# An antibody Fv on the helices and strand of a GreA/GreB factor

The Fv covers a mixed surface on a GreA/GreB family elongation factor from Ramlibacter: a helix with an exposed phenylalanine, a short valine-rich strand flanked by acidic side chains, and a leucine-bearing helical turn that runs into a loop. All structures and effects on binding described here come from computation, with no experiment behind them.

Target sequence: MDAVNLGERTLTELDFGRLSQLREVQTSFQFSTLLDRADVVEPLLAPCDVVTMYAQVDLEDVATGRRHRFVLCYPGQTEPREGYISVLSPVGMALIGLRVGAVAQWHSPSGQPCKARVMAVSRIAQFSA

Starting design: VH: QVHLVQSGAEVKKPGASVKVSCKASGYDLTSRLLHWVRQAPGQRLEWMGWIFARAGKTRYSQKFQDRVTITRDTSASTAYMELSSLRSEDTAVYYCALFAQPTEEPIGDIWGQGTMVTVSS VL: DIVMTQSPDSLAVSLGERATINCKSSQNLFNSSSGRNGLAWYQQKPGQPPKLLFYWASTRASGVPDRFSGSGSGTDFTLTISSLQAEDVAVYYCHQYYNNPRTFGGGTKVEIK

The two are predicted to dock like this:
């Protein structure tokens, strides 16, 4: 609970719809709260700098400057060698709906606090786009 | 094709409530924001709020927030807008609408036919 | 709320002549995150819902005749009908979707002179 920043997230209509469908079968307090607080953006003004589903996200660790690259995906689509991580993972939930320049916060499996800044967002492929 | 069909005209007394329905056919209502907009005779359009039916998530205009409730019945592909404590100033045509999206062709709006609500003593 | 001000309130134009409608917003509608202006134009005929003509200020919606054009950015926007036709008699509204609540202009009624 205390590891994930549950502040307002920015979601496209498509992502909000699909994530709401996912909530019906896999949920947590954190995930439900994320969706309940989400700002669903005007489709014609969707920002190009928002972490969406299937976005490639470039991160920089706040403490060390180490760089990481992930692609957010749905459960069952993970592919570690390609950097595909589930949106329901601690990192995935920390990233979804953030803007470039925002700081993602989560806890590692060992309980260690992690912070990384979203440096860039690129679009890979989005189904039904 | 995609259509939004609204319930019929209503005449109400001040202080009453009205509930307007908007039924979608030819598309999945749960996949998009459905907006409600009203227009008093000879006046500009006013946005009232939206619903995302799958989650039941709503956003209301501050002007209407205390009096408007937008709901849905996903099994019937229908949304509802209820306006309470009606005043004569609420006399208007009420529309439901799906605004244009860049990811859906052809790009354009889909509007219901409108529901005239007349509030008179 | 963002105030949308249209001018003129009404406009009488001879068939085949140019009609020009102006819209001014109380705030900049250019969204730097998307690179787009959050402005649309609508046509409304009596007893009908509004019909979208333009979005992103100048991008033509499907099925809109070439004689219509939208221009402008930021706070000042223009809808132009290069050669007015009889079927263009309507009320025209600008509409901002930059911020909630969405707001509309007061309208410009276009008539045949």
């Amino acid at each position: 609970m205390d590891a994930v920043n549950l502040g307002e997230r920015t979601l496209t209509e498509l992502d909000f719809g699909r994530l709401s469908q996912l909530r019906e079968v896999q949920t947590s307090f954190q995930f439900s709260t994320l969706l309940d607080r989400a700002d669903v953006v005007e489709p014609l003004l969707a920002p190009c700098d928002v972490v969406t589903m299937y976005a490639q996200v470039d991160l920089e660790d706040v403490a060390t400057g180490r760089r990481h690259r992930f692609v957010l995906c749905y459960p069952g689509q993970t592919e570690p060698r390609e950097g595909y991580i589930s949106v329901l993972s601690p990192v995935g939930m920390a990233l979804i709906g953030l803007r470039v320049g925002a700081v993602a916060q989560w806890h590692s499996p060992s309980g260690q606090p992690c912070k990384a800044r979203v440096m860039a967002v690129s679009r890979i492929a989005q189904f039904s786009a | 094709q995609v259509h939004l069909v609204q319930s019929g005209a209503e005449v109400k007394k001040p202080g009453a409530s009205v509930k307007v329905s908007c039924k979608a056919s030819g598309y999945d209502l749960t996949s998009r924001l459905l907006h409600w907009v009203r227009q008093a005779p000879g006046q500009r359009l006013e946005w009232m709020g939206w619903i995302f039916a799958r989650a039941g998530k709503t956003r209301y205009s501050q002007k209407f927030q205390d009096r408007v409730t937008i709901t849905r019945d996903t099994s019937a592909s229908t949304a509802y807008m209820e306006l309470s404590s009606l005043r004569s100033e609420d006399t208007a045509v009420y529309y439901c609408a799906l605004f244009a999206q860049p990811t859906e062709e052809p790009i354009g709006d889909i509007w219901g036919q409108g529901t005239m609500v007349t509030v008179s003593s | 709320d963002i105030v949308m001000t249209q001018s003129p309130d009404s406009l009488a134009v001879s068939l085949g002549e140019r009609a020009t409608i102006n819209c001014k917003s109380s705030q900049n509608l250019f969204n730097s995150s998307s690179g787009r202006n959050g402005l649309a134009w609508y046509q409304q005929k009596p007893g009908q819902p509004p019909k979208l003509l333009f979005y992103w200020a100048s991008t033509r919606a499907s099925g809109v005749p070439d004689r219509f054009s939208g221009s402008g950015s930021g706070t000042d926007f223009t809808l132009t009908i290069s050669s007015l036709q009889a079927e263009d008699v309507a009320v025209y509204y600008c509409h901002q979707y930059y911020n909630n609540p969405r707001t509309f202009g007061g309208g410009t009624k276009v008539e045949i002179k």

Numbering is sequential along each chain. Binder residues carry VH or VL, and unprefixed residues belong to the target.

At the start, VH F52 and VH A55 lie against F16 on the helix, while VH L33 and VH W50 cover V40 on the strand. VH R59 pairs with D39, and VL R102 with E42. Aromatic residues from VL gather around L44 and L45 on the turn.

## The strand and the helical turn

The variant VH L33Q/VL Y97W is predicted to bind more weakly than the start. VH L33, in CDR-H1, rests on E13 and V40, and VL Y97, in CDR-L3, on E42, L44 and L45. The variant cannot be placed reliably. Glutamine may be too polar beside the valine, or tryptophan too bulky for the tyrosine's space.

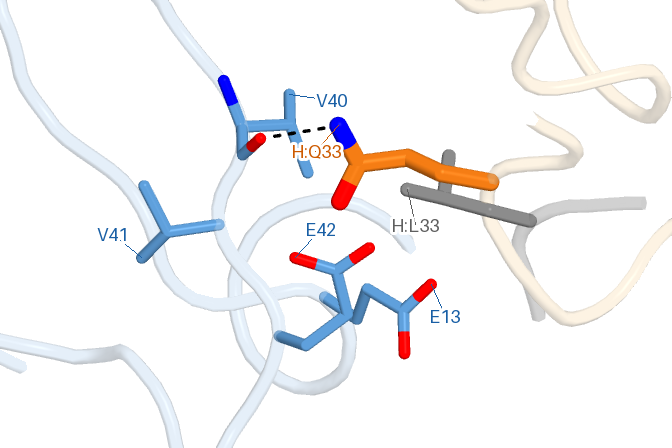
VH L33Q beside E13, V40, V41 and E42, with the old side chain gray, the new one orange and target residues blue. Only one of the repeated predictions is pictured each time, with dashes for its possible hydrogen bonds; the text goes by what most predictions agree on, which may be fewer bonds.

With VL S34L/R36V, both in CDR-L1, predicted affinity decreases. VL S34 lies against L45, and VL R36 only grazes L44 and L45. Hydrophobic replacements might seem to suit these leucines, but no dependable pose emerges, so contacts cannot explain the loss.

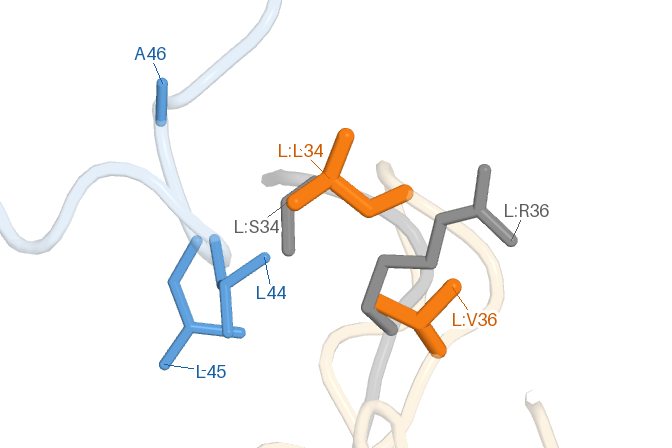
VL S34L/R36V near L44, L45 and A46, with the variant laid onto the earlier pose.

VL N31D/N100K is predicted to boost binding greatly and becomes the running best. In CDR-L3, VL N100 has no steady partner, whereas VL K100 forms salt bridges with E8 and D39. In CDR-L1, VL position 31 trades a glancing contact with L45 for one with R99.

The pose also shifts. VH L33 reaches V41, VH H35 hydrogen-bonds to E42 and VH K57 to the backbone of L35, while some VL packing on E42, L45 and P47 is lost. Better charge matching probably contributes, though neither mutation is tested alone.

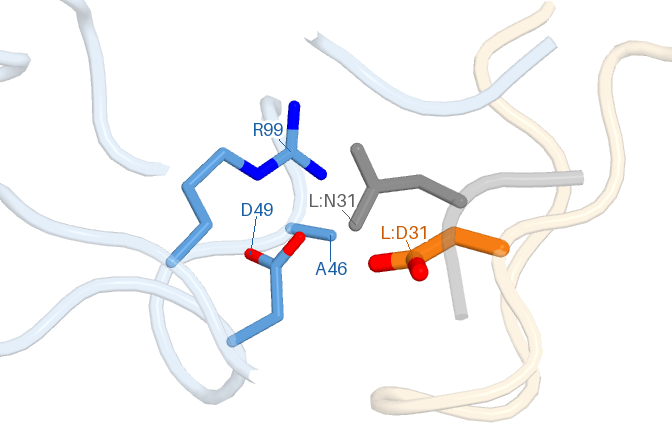
VL N31D near A46, D49 and R99, with the old binder laid onto the new pose.

## The acidic patch and the helix face

The VH R54T/R59N variant, altered in CDR-H2, is far less likely to bind than the running best, by the model. VH R54 merely brushes G17 and Q21, but VH R59 forms salt bridges with E8 and D39 and hydrogen-bonds to the backbone of R37 and A38. The new pose is uncertain. VH R59N is the likelier cause, since a short, neutral amide cannot replace that network.

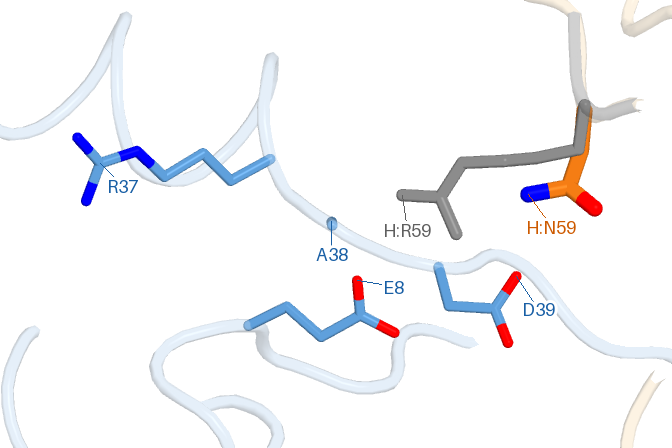
VH R59N near E8, R37, A38 and D39, with the variant laid onto the earlier pose.

VL Y98K/K100S, in CDR-L3, is predicted to diminish binding sharply. VL Y98 hardly touches L45, while serine at VL position 100 gives up the charge that pairs with E8 and D39. No convincing pose is found. The loop keeps its net charge, which suggests that the lysine's exact position matters, although losing the tyrosine may also hurt.

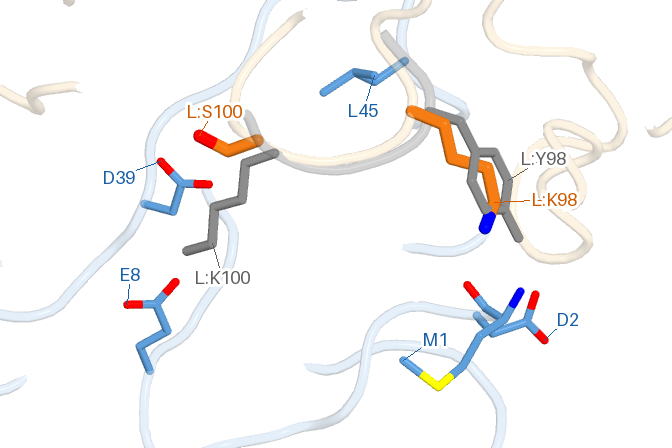
VL Y98K/K100S with E8, D39 and L45, the variant laid onto the earlier pose.

For VH A55G/VL R102L, predicted affinity decreases. Glycine in CDR-H2 loses the alanine's contact with F16, and leucine in CDR-L3 touches E42 without replacing the salt bridge. The hydrogen bond from VH H35 to E42 also disappears. VH R54 gains contacts with S20 and E24, apparently too little to compensate.

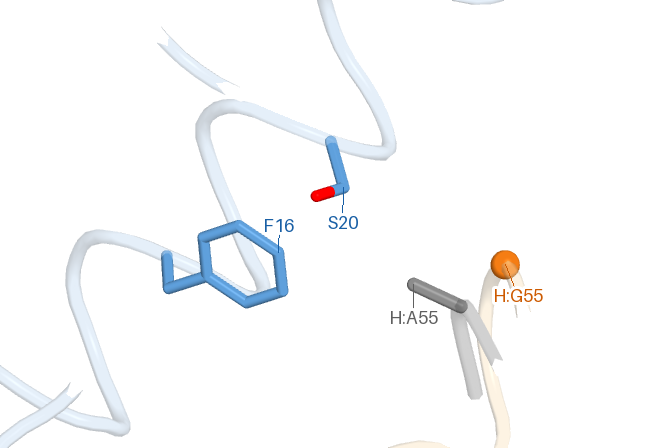
VH A55G beside F16 and S20.

The CDR-H2 pair VH F52N/R59N is predicted to bind much more weakly. It removes both the ring that covers F16 and G17 and the arginine serving E8 and D39, leaving no trustworthy pose. Both variants containing VH R59N fare badly, which implicates that mutation without isolating it.

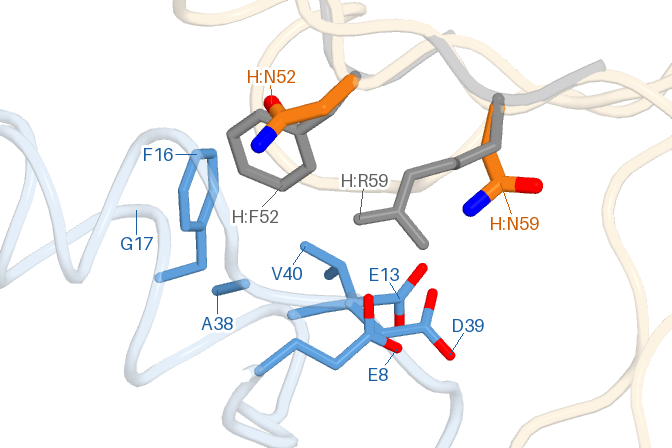
VH F52N/R59N near F16, G17, E8 and D39, with the variant laid onto the earlier pose.

## The rim of the site

VH R54L/VL S33T leaves predicted binding about the same, and neither mutation is kept. Leucine settles against G17 and Q21, which the arginine only skims, and threonine in CDR-L1 lies against D49 just as serine does. Extra packing at this edge seems to add little.

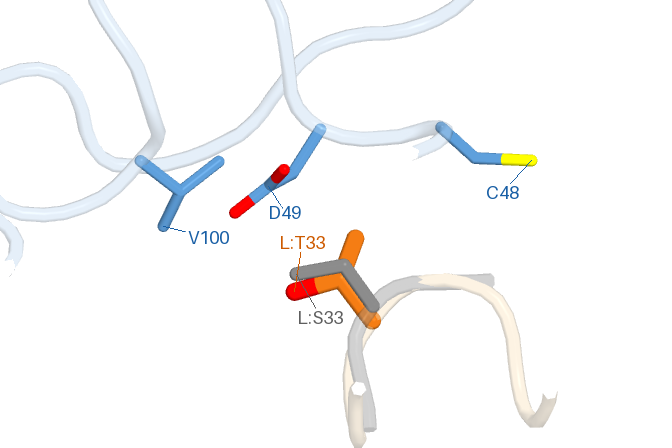
VL S33T beside C48, D49 and V100.

With VH P102R/VL S34R, predicted affinity increases, giving a new running best. VL S34 scarcely reaches C48, but VL R34 lies along P47 and C48 and hydrogen-bonds to the backbone of A46. In CDR-H3, the proline's packing on P43 and L44 gives way to a faint touch on L44.

Elsewhere, VH R32 meets E13, VH I107 meets L44 and VL W56 meets L45, while hydrogen bonds from VH Q101 and VL W56 are lost. The longer reach of VL R34 is a plausible explanation, but this repacking could matter as much.

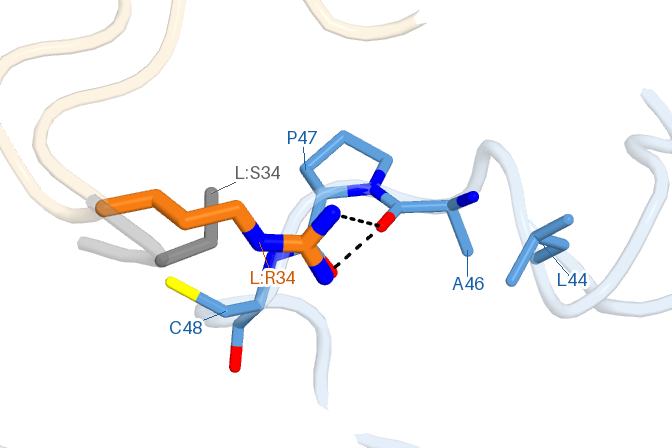
VL S34R beside L44, A46, P47 and C48.

VH R54E/E104S makes no appreciable difference to predicted affinity, so the running best stands. VH E54 hydrogen-bonds to Q21 where the arginine simply rests against it, and VH position 104, in CDR-H3, has no steady contact before or after. A salt bridge between VH R32 and E13 is lost, perhaps offsetting the new bond.

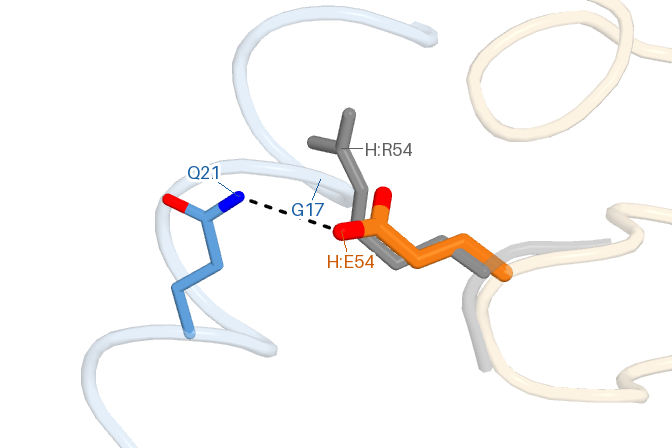
VH R54E beside G17 and Q21.

## The VH core and its flanks

VH F52Y/F99L is predicted to diminish binding severely. VH F52 spans E13, F16 and G17, whereas tyrosine keeps only F16. VH position 99, in CDR-H3, grazes E42 either way. The added hydroxyl may fit poorly against the helix, though the leucine could also disturb its own loop.

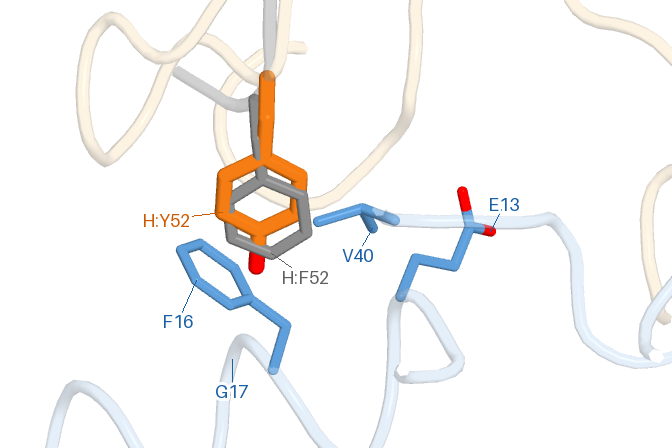
VH F52Y with E13, F16, G17 and V40.

VH K57L/VL D31R is much less likely to bind, by the model. VH K57, in CDR-H2, lays its carbon chain on F16 and V40 and hydrogen-bonds to the backbone of L35, D36 and A38, at a helix end where free carbonyls suit an ammonium group. Leucine retains only the F16 contact.

VL R31 rests on L45, whereas the aspartate sits near P47 and R99. The pose shifts, and VH R59 loses its bonds to E8 and R37. Losing the lysine's backbone bonds probably accounts for much of the drop.

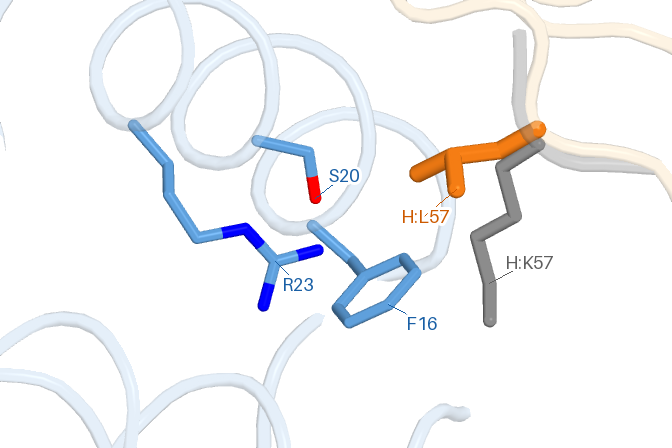
VH K57L near F16, S20 and R23, with the old binder laid onto the new pose.

For VH L33R/VL S33H, predicted affinity decreases steeply. VH L33 nestles among E13, V40, V41 and E42, while VL S33 touches D49 at the rim. The variant has no reliable pose. Together with the glutamine variant, this suggests that VH position 33 needs a compact hydrophobic side chain despite the nearby acids, though both variants carry a second mutation.

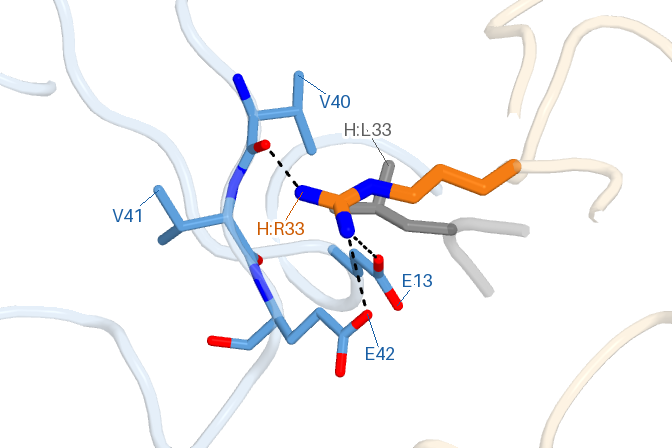
VH L33R among E13, V40, V41 and E42.

VH R54E/VL R36K is predicted to bind more tightly and becomes the running best. VH E54 keeps the arginine's packing on Q21 and adds a hydrogen bond, while VL position 36 has no steady contact in either form. Nearby, VL D31 gains P47 and VL S33 hydrogen-bonds to the backbone of C48, although VH R32 again loses its salt bridge. Because VH R54E brings no gain alongside VH E104S, an indirect adjustment of CDR-L1 may contribute, but the contacts do not settle it.

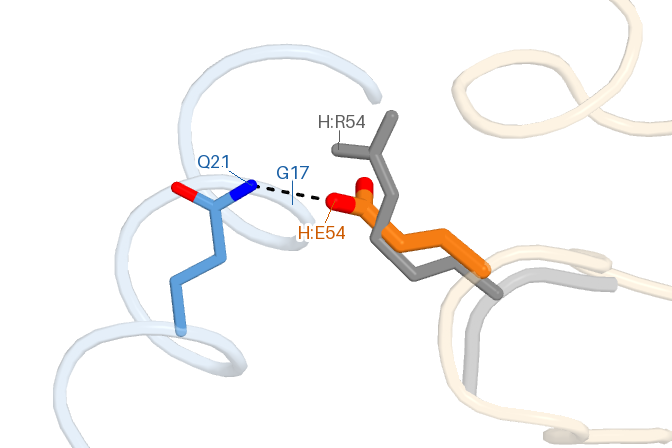
VH R54E next to G17 and Q21.

## The whole interface

The overall best carries VH R54E/P102R and VL N31D/S34R/R36K/N100K. It has a confidently modelled interface and is predicted to bind far more tightly than the start.

Final design: VH: QVHLVQSGAEVKKPGASVKVSCKASGYDLTSRLLHWVRQAPGQRLEWMGWIFAEAGKTRYSQKFQDRVTITRDTSASTAYMELSSLRSEDTAVYYCALFAQRTEEPIGDIWGQGTMVTVSS VL: DIVMTQSPDSLAVSLGERATINCKSSQNLFDSSRGKNGLAWYQQKPGQPPKLLFYWASTRASGVPDRFSGSGSGTDFTLTISSLQAEDVAVYYCHQYYNKPRTFGGGTKVEIK

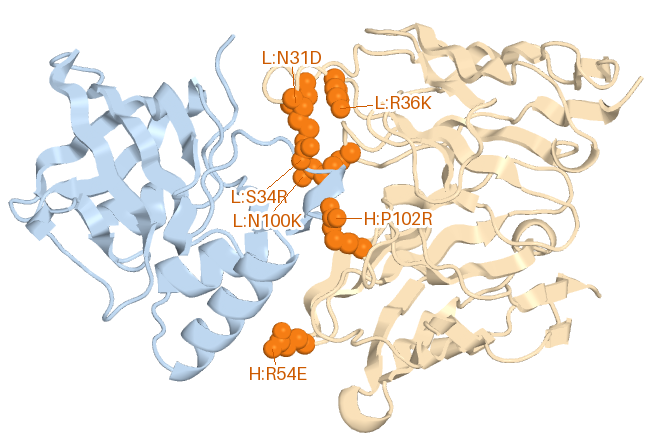
The final complex, with the target pale blue, the binder pale orange and side chains that differ from the start as orange spheres.

Since the mutations come in pairs, preferences at single positions remain inferences. The predictions favor a hydrophobic core: VH L33 and VH W50 on the strand, VH F52 and VH A55 on F16, and VL aromatics around L45. Around it they favor long, positive side chains, with VH K57 and VH R59 on the backbone from L35 to A38, VL K100 at D39, VL R102 at E42 and VL R34 at the backbone of A46. VL D31 supplies the opposite charge for R99, while VH position 54 at the rim accepts varied chemistry.

The modelled results argue against polar or charged replacements for VH L33, even an added hydroxyl on VH F52, and trading the basic anchors for neutral side chains. They favor keeping the core hydrophobic and placing each charge within reach of a specific partner.